The surface covered by this nanobody was mostly helical, mixing exposed hydrophobic side chains with charged ones, and had a loop along one edge. It belonged to an HTH gntR-type domain-containing protein from Bacillota. All structures and binding outcomes described here were predicted by computation, and none came from an experiment.

Target sequence: MLAFDSFRMEEGVPIYLQIMRFVERSIAAGTARDQEELPSRRTLSAMLGVNPNTVQKAYRLLEEEGLMESRSGAKSVLTLDERKVRDVRTKLLEGEIAVLVAALKETGSSKEEALELVARLWDREGGEL

Starting nanobody: QLQLVETGGGLVKPGGSLRLSCVVSGFKVEYSAMAWVRQAPGKELEWVSSILAAFGYTYYEDSVKGRFTISTDNAKNTLYLQMSSLKPEDTAVYYCARVGYYFFYFPFSIDHWGQGTQVTVSS

The two are predicted to dock like this:
Amino acid sequence: MLAFDSFRMEEGVPIYLQIMRFVERSIAAGTARDQEELPSRRTLSAMLGVNPNTVQKAYRLLEEEGLMESRSGAKSVLTLDERKVRDVRTKLLEGEIAVLVAALKETGSSKEEALELVARLWDREGGEL
Amino acid sequence: QLQLVETGGGLVKPGGSLRLSCVVSGFKVEYSAMAWVRQAPGKELEWVSSILAAFGYTYYEDSVKGRFTISTDNAKNTLYLQMSSLKPEDTAVYYCARVGYYFFYFPFSIDHWGQGTQVTVSS
């Protein structure tokens, strides 16, 4: 069963999107696997202190993206393959990069300057900046 | 200081139209990821629409797709939501928001929002 122990609630962001974000980041990191069961709406609602309908909305959106299936007996399981995991990872990265690129354009940075900065930071190790 | 000020809410009948405006100061909407979110009475926040104007990206929640249009006027530093074919379930306080992080079309983080404008759709 997918664990939500590391989930951290943020104020001012729709809670169902935070649940989706957590699941999709877990998929991208490889900690959530194909056929893994999600907590029931009631269980996750109790764990997070949120309305069961909020959990249901998050699960419906994940199902609409093809990342999970509802089964008989109110079970919800992840339905993943290598393509889906790559697609989730790519979309997460694209979202982060698009916001960064927009901010760089605001500062007047060129594509060449931005790529050089990325290359320099990529080669740093040990978390030092 | 960063400010987002929403206007244009009001009472409309089902099938009616409204245009919400969000005047922004302290940052450029053109180079920011922006969103509209809403909260109905007694309900949790829901995402409505997002825009990243620098890329020409717009996204809509399924229930508003085809009825709502998000846009910016970069010269006025203003975000808009044109709403048409309004339904009673669209009744909510609508907030203009700056998005810190997207996934696909969802605002996964919001770092600034305004005080909201009330939209009421009733007979």
């Amino acid at each position: 069963m997918l664990a939500f122990d590391s989930f951290r609630m943020e104020e001012g962001v729709p809670i169902y999107l935070q649940i989706m974000r957590f699941v999709e980041r877990s998929i991208a990191a490889g900690t959530a696997r194909d056929q893994e069961e999600l907590p029931s709406r009631r269980t996750l609602s109790a764990m997070l202190g949120v309305n069961p309908n909020t959990v249901q909305k998050a699960y419906r959106l994940l199902e609409e993206e093809g990342l999970m299936e509802s089964r008989s007996g109110a079970k919800s399981v992840l339905t993943l393959d290598e393509r889906k995991v790559r697609d989730v990872r790519t979309k997460l990265l694209e979202g982060e990069i698009a916001v960064l690129v927009a901010a760089l354009k605001e500062t007047g940075s060129s594509k060449e300057e931005a790529l050089e900065l990325v290359a320099r930071l990529w080669d740093r190790e040990g978390g030092e900046l | 200081q960063l400010q987002l000020v929403e206007t244009g809410g009001g009472l409309v009948k089902p099938g009616g139209s409204l245009r919400l405006s969000c005047v922004v100061s302290g940052f450029k909407v053109e180079y920011s990821a922006m969103a509209w979110v809403r909260q109905a009475p007694g309900k949790e926040l829901e995402w409505v629409s997002s825009i990243l104007a620098a890329f020409g990206y717009t996204y809509y929640e399924d229930s508003v797709k085809g009825r709502f249009t998000i846009s910016t006027d970069n010269a006025k530093n203003t975000l808009y939501l044109q709403m048409s074919s309004l339904k009673p379930e669209d009744t909510a306080v609508y907030y203009c928001a700056r998005v810190g992080y997207y996934f696909f079309y969802f605002p996964f983080s919001i770092d600034h929002w305004g005080q909201g404008t009330q939209v009421t759709v009733s007979s």

Residues are numbered sequentially along each chain, not by an antibody scheme. In the starting model, the binder's CDR3 lay across target residues including Leu17, Met20, Arg21 and Leu92. CDR1 and CDR2 met the target helix between Ala98 and Glu106, while the framework reached the loop around Gly12. Each mutant was built on the best design so far, the current lead, and compared with it.

## Mutant 1: Y101Q

With Y101Q, predicted target binding was enhanced. In CDR3, Tyr101 had rested against the target's Glu96, hydrogen bonding to it and to the backbone of Leu92. Glutamine kept a bond to Glu96 and formed another with target Arg25, although binder Phe103 lost touch with target Val88. An amide can both donate and accept hydrogen bonds, which probably suited these oppositely charged neighbours. This mutant became the current lead.

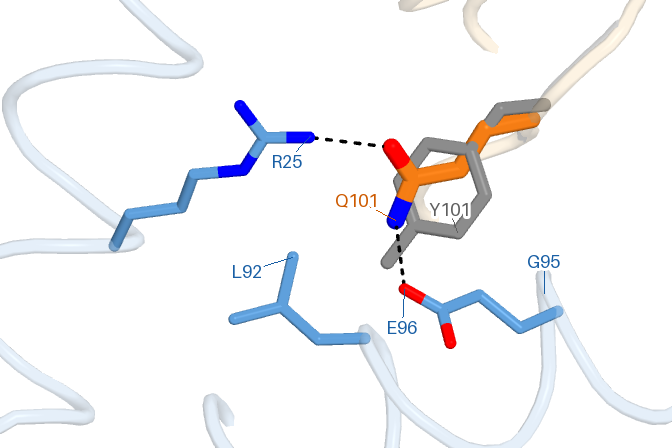
Y101Q beside target Arg25, Leu92, Gly95 and Glu96, with the old side chain in gray, the new one in orange and target residues in blue. Here and below, any dashes link polar atoms that lie close in one sampled model; the text follows the consensus of the predictions, so the two can differ.

## Mutant 2: F103Y

When the binder carried F103Y, its predicted affinity rose. Phe103 in CDR3 had lain against the target's Glu24, Lys91 and Leu92. Tyrosine retained these contacts, added Met20 and Val88, and hydrogen bonded to Glu65; binder Phe106 also reached target Leu61. The hydroxyl apparently supplied a polar anchor without sacrificing the ring's packing. The replacement was carried forward.

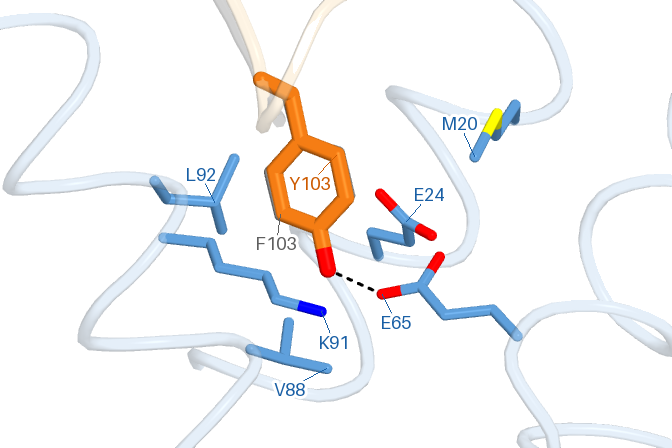
F103Y among target Met20, Glu24, Glu65, Val88, Lys91 and Leu92.

## Mutant 3: F55E

The computed affinity of F55E came out far behind that of the current lead. Phe55 in CDR2 had covered the target's Ala98 and Val101, and with glutamate the binder could not be placed reliably. That nonpolar patch probably offered nothing to repay the cost of stripping water from a carboxylate. Phe55 stayed.

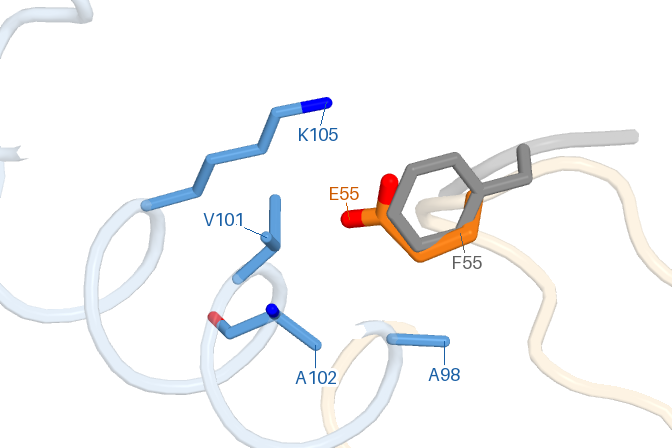
F55E near target Ala98, Val101, Ala102 and Lys105.

## Mutant 4: G100K

In mutant G100K, modelled binding was greatly diminished. Gly100 in CDR3 had only grazed target Val99, and the lysine version gave no dependable complex. So faint a contact did not explain the loss, though the loop may have needed glycine's small size or backbone freedom. The replacement was dropped.

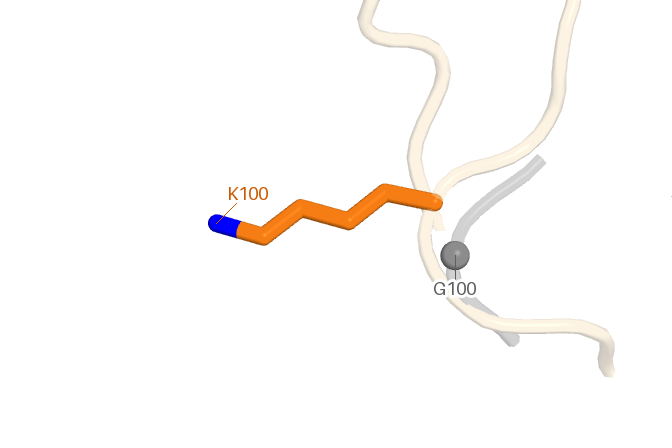
G100K, with no target residue near enough to be drawn.

## Mutant 5: Y103F and S109D

Once the binder carried Y103F and S109D, its expected affinity fell sharply. Tyr103 had bonded to target Glu65, while Ser109, also in CDR3, had brushed target Val13 and Arg21. No convincing bound arrangement emerged, and the pair was discarded. Mutant 1 had formed a defined interface with Phe103 and differed from this one only at position 109, which cast suspicion on the aspartate.

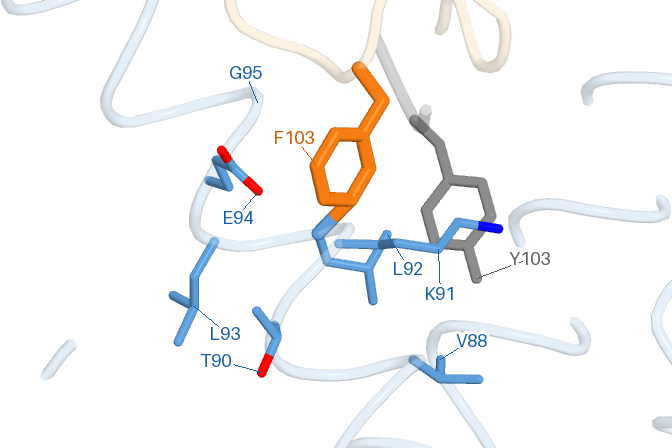
The Y103F replacement, shown with target Val88 and Thr90 through Gly95.

## Mutant 6: S109G

Set against the current lead, S109G came out far behind in predicted affinity. Serine's light touch on target Val13 and Arg21 gave way to a complex too uncertain to interpret. The contacts offered little explanation, but glycine may have made the loop too flexible. Ser109 was retained.

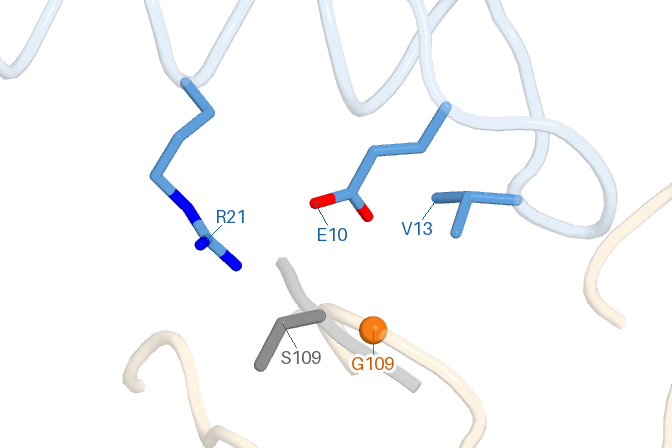
S109G near target Glu10, Val13 and Arg21.

## Mutant 7: Y102L and F104G

With Y102L and F104G together, computed binding was enhanced. Leu102 skimmed the target's Lys91 and Gly95 much as tyrosine had, and position 104 made no consistent contact in either the current lead or the mutant. Between them in CDR3, Tyr103 gained a hydrogen bond to target Glu24 and left Val88. Smaller neighbours may have let it settle better, but neither replacement could be credited alone. Both joined Y101Q and F103Y in the current lead.

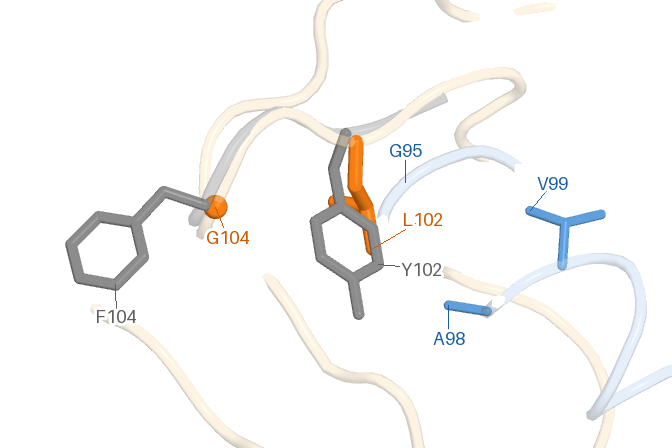
Y102L and F104G with target Gly95, Ala98 and Val99.

## Mutant 8: F55E and S109I

When the binder carried F55E and S109I, its modelled affinity fell steeply. Phe55 had covered target Ala98 and Val101, and Ser109 had lightly met Val13 and Arg21; the new contacts could not be established. F55E had already fared badly alone, so the effect of isoleucine remained unknown. Neither was kept.

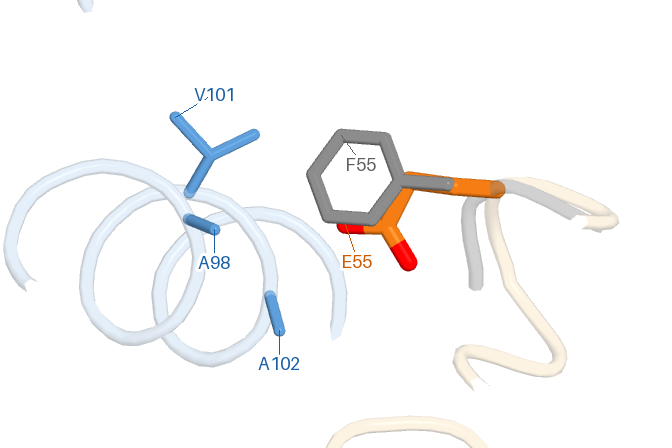
F55E laid onto the earlier design's pose, beside target Ala98, Val101 and Ala102.

## Mutant 9: Q101R and L102Y

The predicted affinity of Q101R with L102Y trailed the current lead by a wide margin. Gln101 had bridged target Arg25 and Glu96, whereas arginine formed a salt bridge with Glu96 but brought its positive charge close to Arg25. Tyr102 pressed on target Gly95, which leucine had only skimmed. Binder Tyr103 lost target Glu65, and binder Phe108 lost target Met20. Charge repulsion, added bulk or both may have shifted the loop, and the pair was set aside.

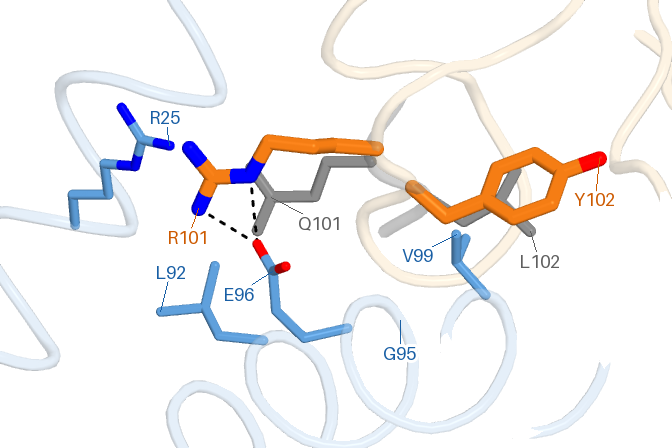
Q101R and L102Y with target Arg25, Leu92, Gly95, Glu96 and Val99.

## Mutant 10: S109G

With S109G, now alongside Leu102 and Gly104, predicted binding was again greatly diminished. Glycine still grazed target Val13 but no longer Arg21. Further away, Tyr103 parted from target Glu65 and Phe108 from target Met20, suggesting that serine helped hold CDR3 in shape. The current lead stood.

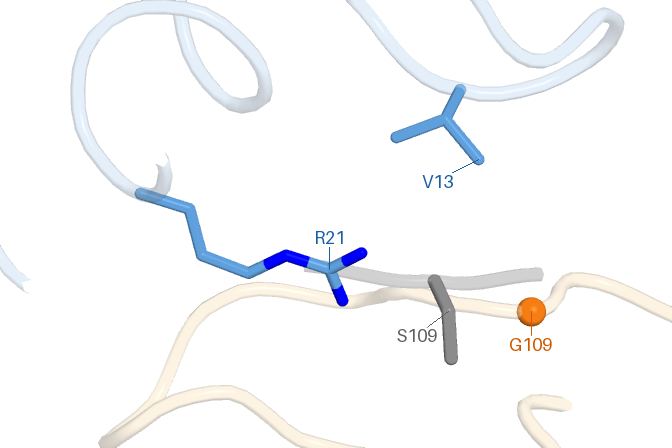
S109G beside target Val13 and Arg21.

## Mutant 11: E30R

When the binder carried E30R, its expected affinity held roughly steady. Neither glutamate nor arginine at this CDR1 position made lasting contact with the target, which probably explained why reversing the charge mattered so little. The current lead kept Glu30.

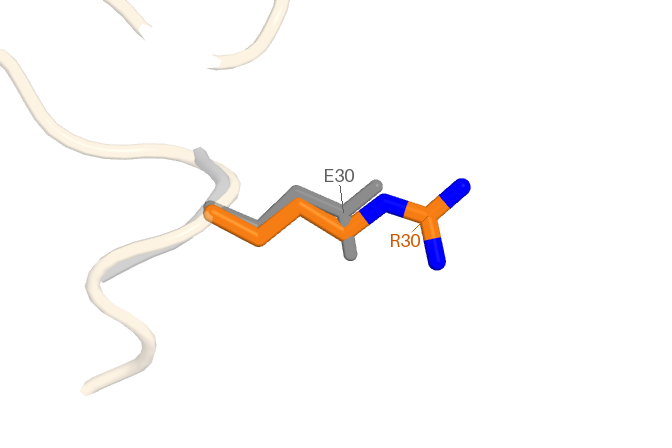
E30R, with no target residue within drawing range.

## Mutant 12: Y103F

The computed affinity of Y103F came out behind that of the current lead. Phenylalanine still lay against target Glu24, Lys91 and Leu92 and picked up Val88, but the hydrogen bonds to Glu24 and Glu65 were gone. Both it and binder Phe108 lost target Met20. This supported the inference that the hydroxyl anchored the ring, and tyrosine stayed.

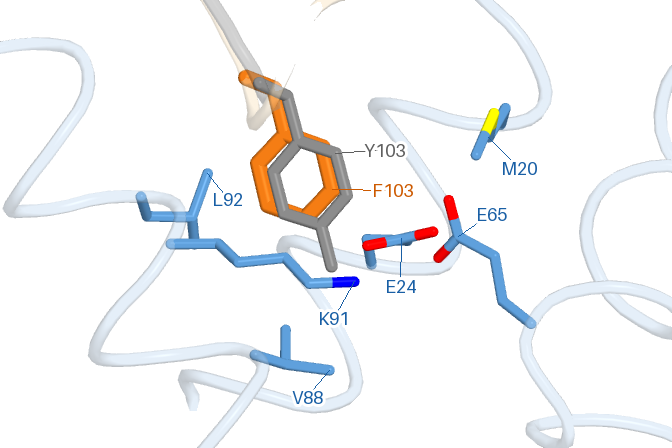
Y103F among target Met20, Glu24, Glu65, Val88, Lys91 and Leu92.

## Mutant 13: Y103F and P107G

In the mutant combining Y103F and P107G, modelled binding was severely diminished. Phe103 again lacked the bonds to target Glu24 and Glu65, and Gly107 scarcely reached target Leu17, on which proline had rested. Binder Gln101 traded target Arg25 and Glu96 for Arg21, and binder Phe106 lost target Met20. New packing against target Val99 and Val13 did not compensate. The drop exceeded that of Y103F alone, suggesting that proline helped organize CDR3. Neither replacement was adopted.

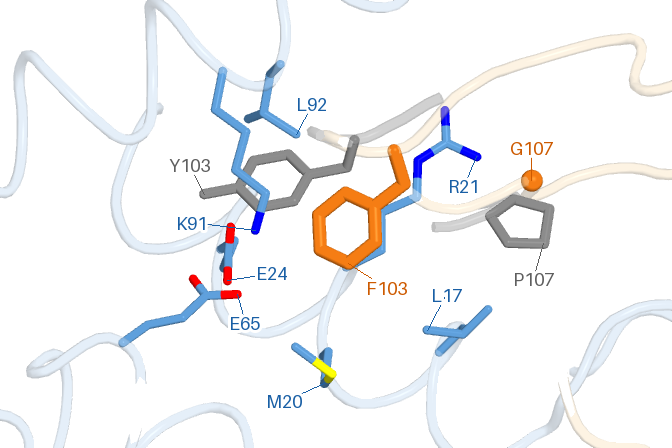
Y103F and P107G with target Leu17, Met20, Arg21, Glu24, Glu65, Lys91 and Leu92.

## Mutant 14: Y103W

Once the binder carried Y103W, its predicted affinity fell a long way. Tryptophan kept the packing against target Met20, Glu24, Lys91 and Leu92 but bonded to neither Glu24 nor Glu65. Binder Leu102 gained target Val99, while Phe108 lost target Met20. The larger indole presumably could not put its donor where tyrosine's hydroxyl had been, and it was not retained.

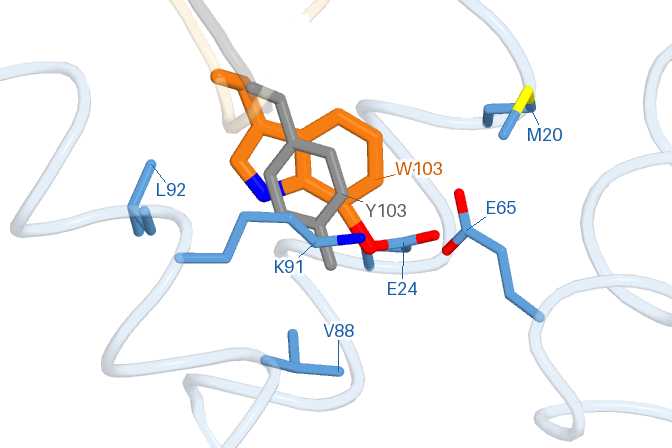
Y103W among target Met20, Glu24, Glu65, Val88, Lys91 and Leu92.

## Mutant 15: F108E

Compared with the current lead, F108E finished far behind in computed affinity. Phe108 in CDR3 had nestled against target Met20, Arg21 and Leu92, with a backbone hydrogen bond to Arg21. Glutamate yielded no trustworthy placement. Any attraction to the arginine was probably outweighed by the loss of hydrophobic packing. Phe108 remained.

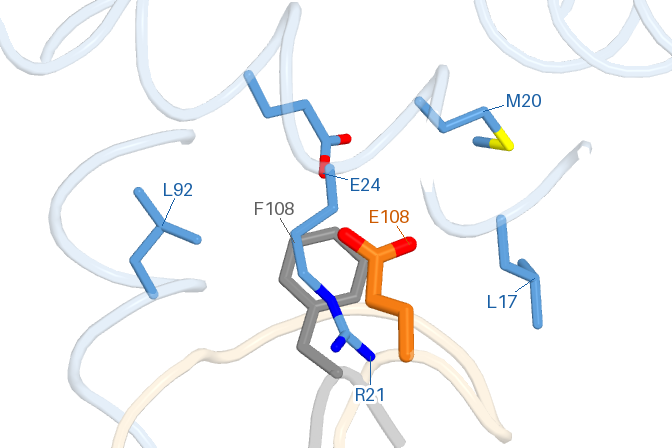
F108E with target Leu17, Met20, Arg21, Glu24 and Leu92.

## Mutant 16: P107A

With P107A, expected binding was greatly diminished. Alanine only brushed target Leu17, where proline had sat firmly. Hydrogen bonds from Gln101 to target Glu96 and from Tyr103 to target Glu65 disappeared, as did the contact of binder Tyr31 with target Ala102. As with glycine, the scattered losses suggested that proline's ring braced the loop as well as packing. The current lead was unchanged.

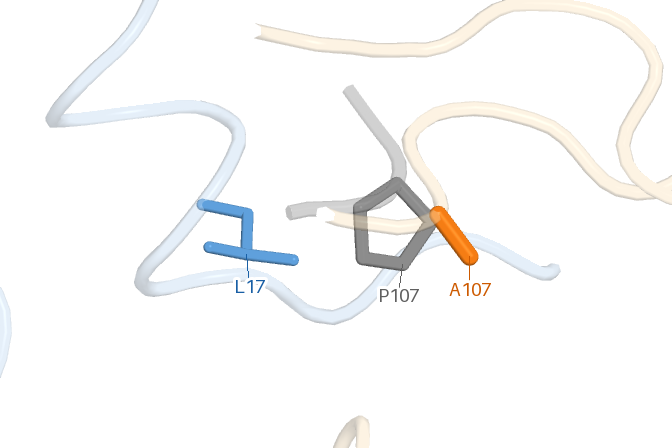
P107A beside target Leu17.

## Mutant 17: Y31I and S109Y

When the binder carried Y31I and S109Y, its modelled affinity fell heavily. Tyr31 in CDR1 had lain across target Ala102, Lys105 and Glu106, while Ser109 had just reached Val13 and Arg21. The mutant had no reliable binding geometry. Lost aromatic packing or crowding at position 109 could each have contributed, and both replacements were rejected.

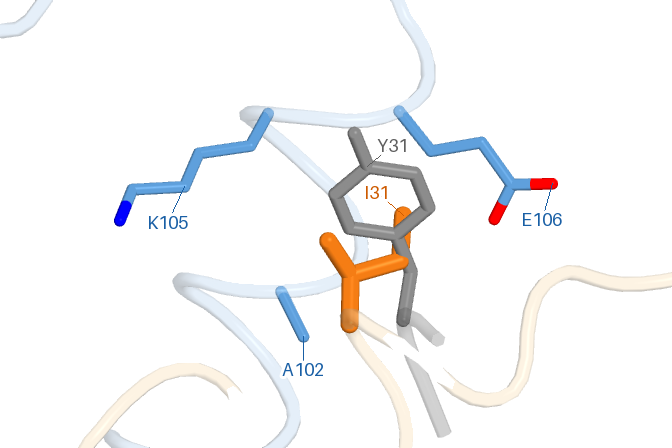
Y31I near target Ala102, Lys105 and Glu106.

## The resulting design

The best design overall was mutant 7, carrying Y101Q, Y102L, F103Y and F104G. Its predicted binding was far better than that of the starting nanobody, although its interface was modelled with only moderate confidence.

Final nanobody: QLQLVETGGGLVKPGGSLRLSCVVSGFKVEYSAMAWVRQAPGKELEWVSSILAAFGYTYYEDSVKGRFTISTDNAKNTLYLQMSSLKPEDTAVYYCARVGQLYGYFPFSIDHWGQGTQVTVSS

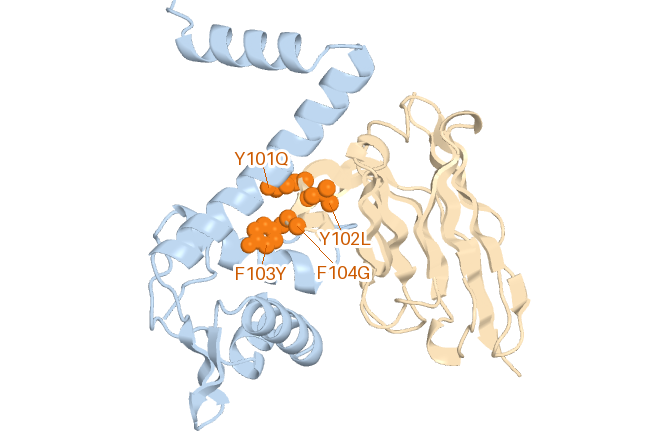
The whole final complex, with the target in pale blue, the binder in pale orange and the side chains that differ from the start as orange spheres.

The predictions favored a CDR3 that combined hydrophobic packing with well-placed, uncharged hydrogen-bonding groups. Position 101 did best with an amide between target Arg25 and Glu96, and position 103 with a tyrosine reaching target Glu24 and Glu65, flanked by the smaller pair Leu102 and Gly104. Binder Phe106, Pro107 and Phe108 covered the nonpolar surface around target Leu17 and Met20, while the rings of Phe55 and Tyr31 covered the helix from Ala98 to Glu106. Framework contacts, including a salt bridge from binder Glu46 to target Lys57, persisted but were never varied.

The predictions argued against glutamate in place of Phe55 or Phe108, phenylalanine or tryptophan at 103 and, less certainly, a positive charge beside target Arg25. They also favored keeping binder Gly100, Pro107 and Ser109, whose value may have lain in shaping the loop that carried the main contacts.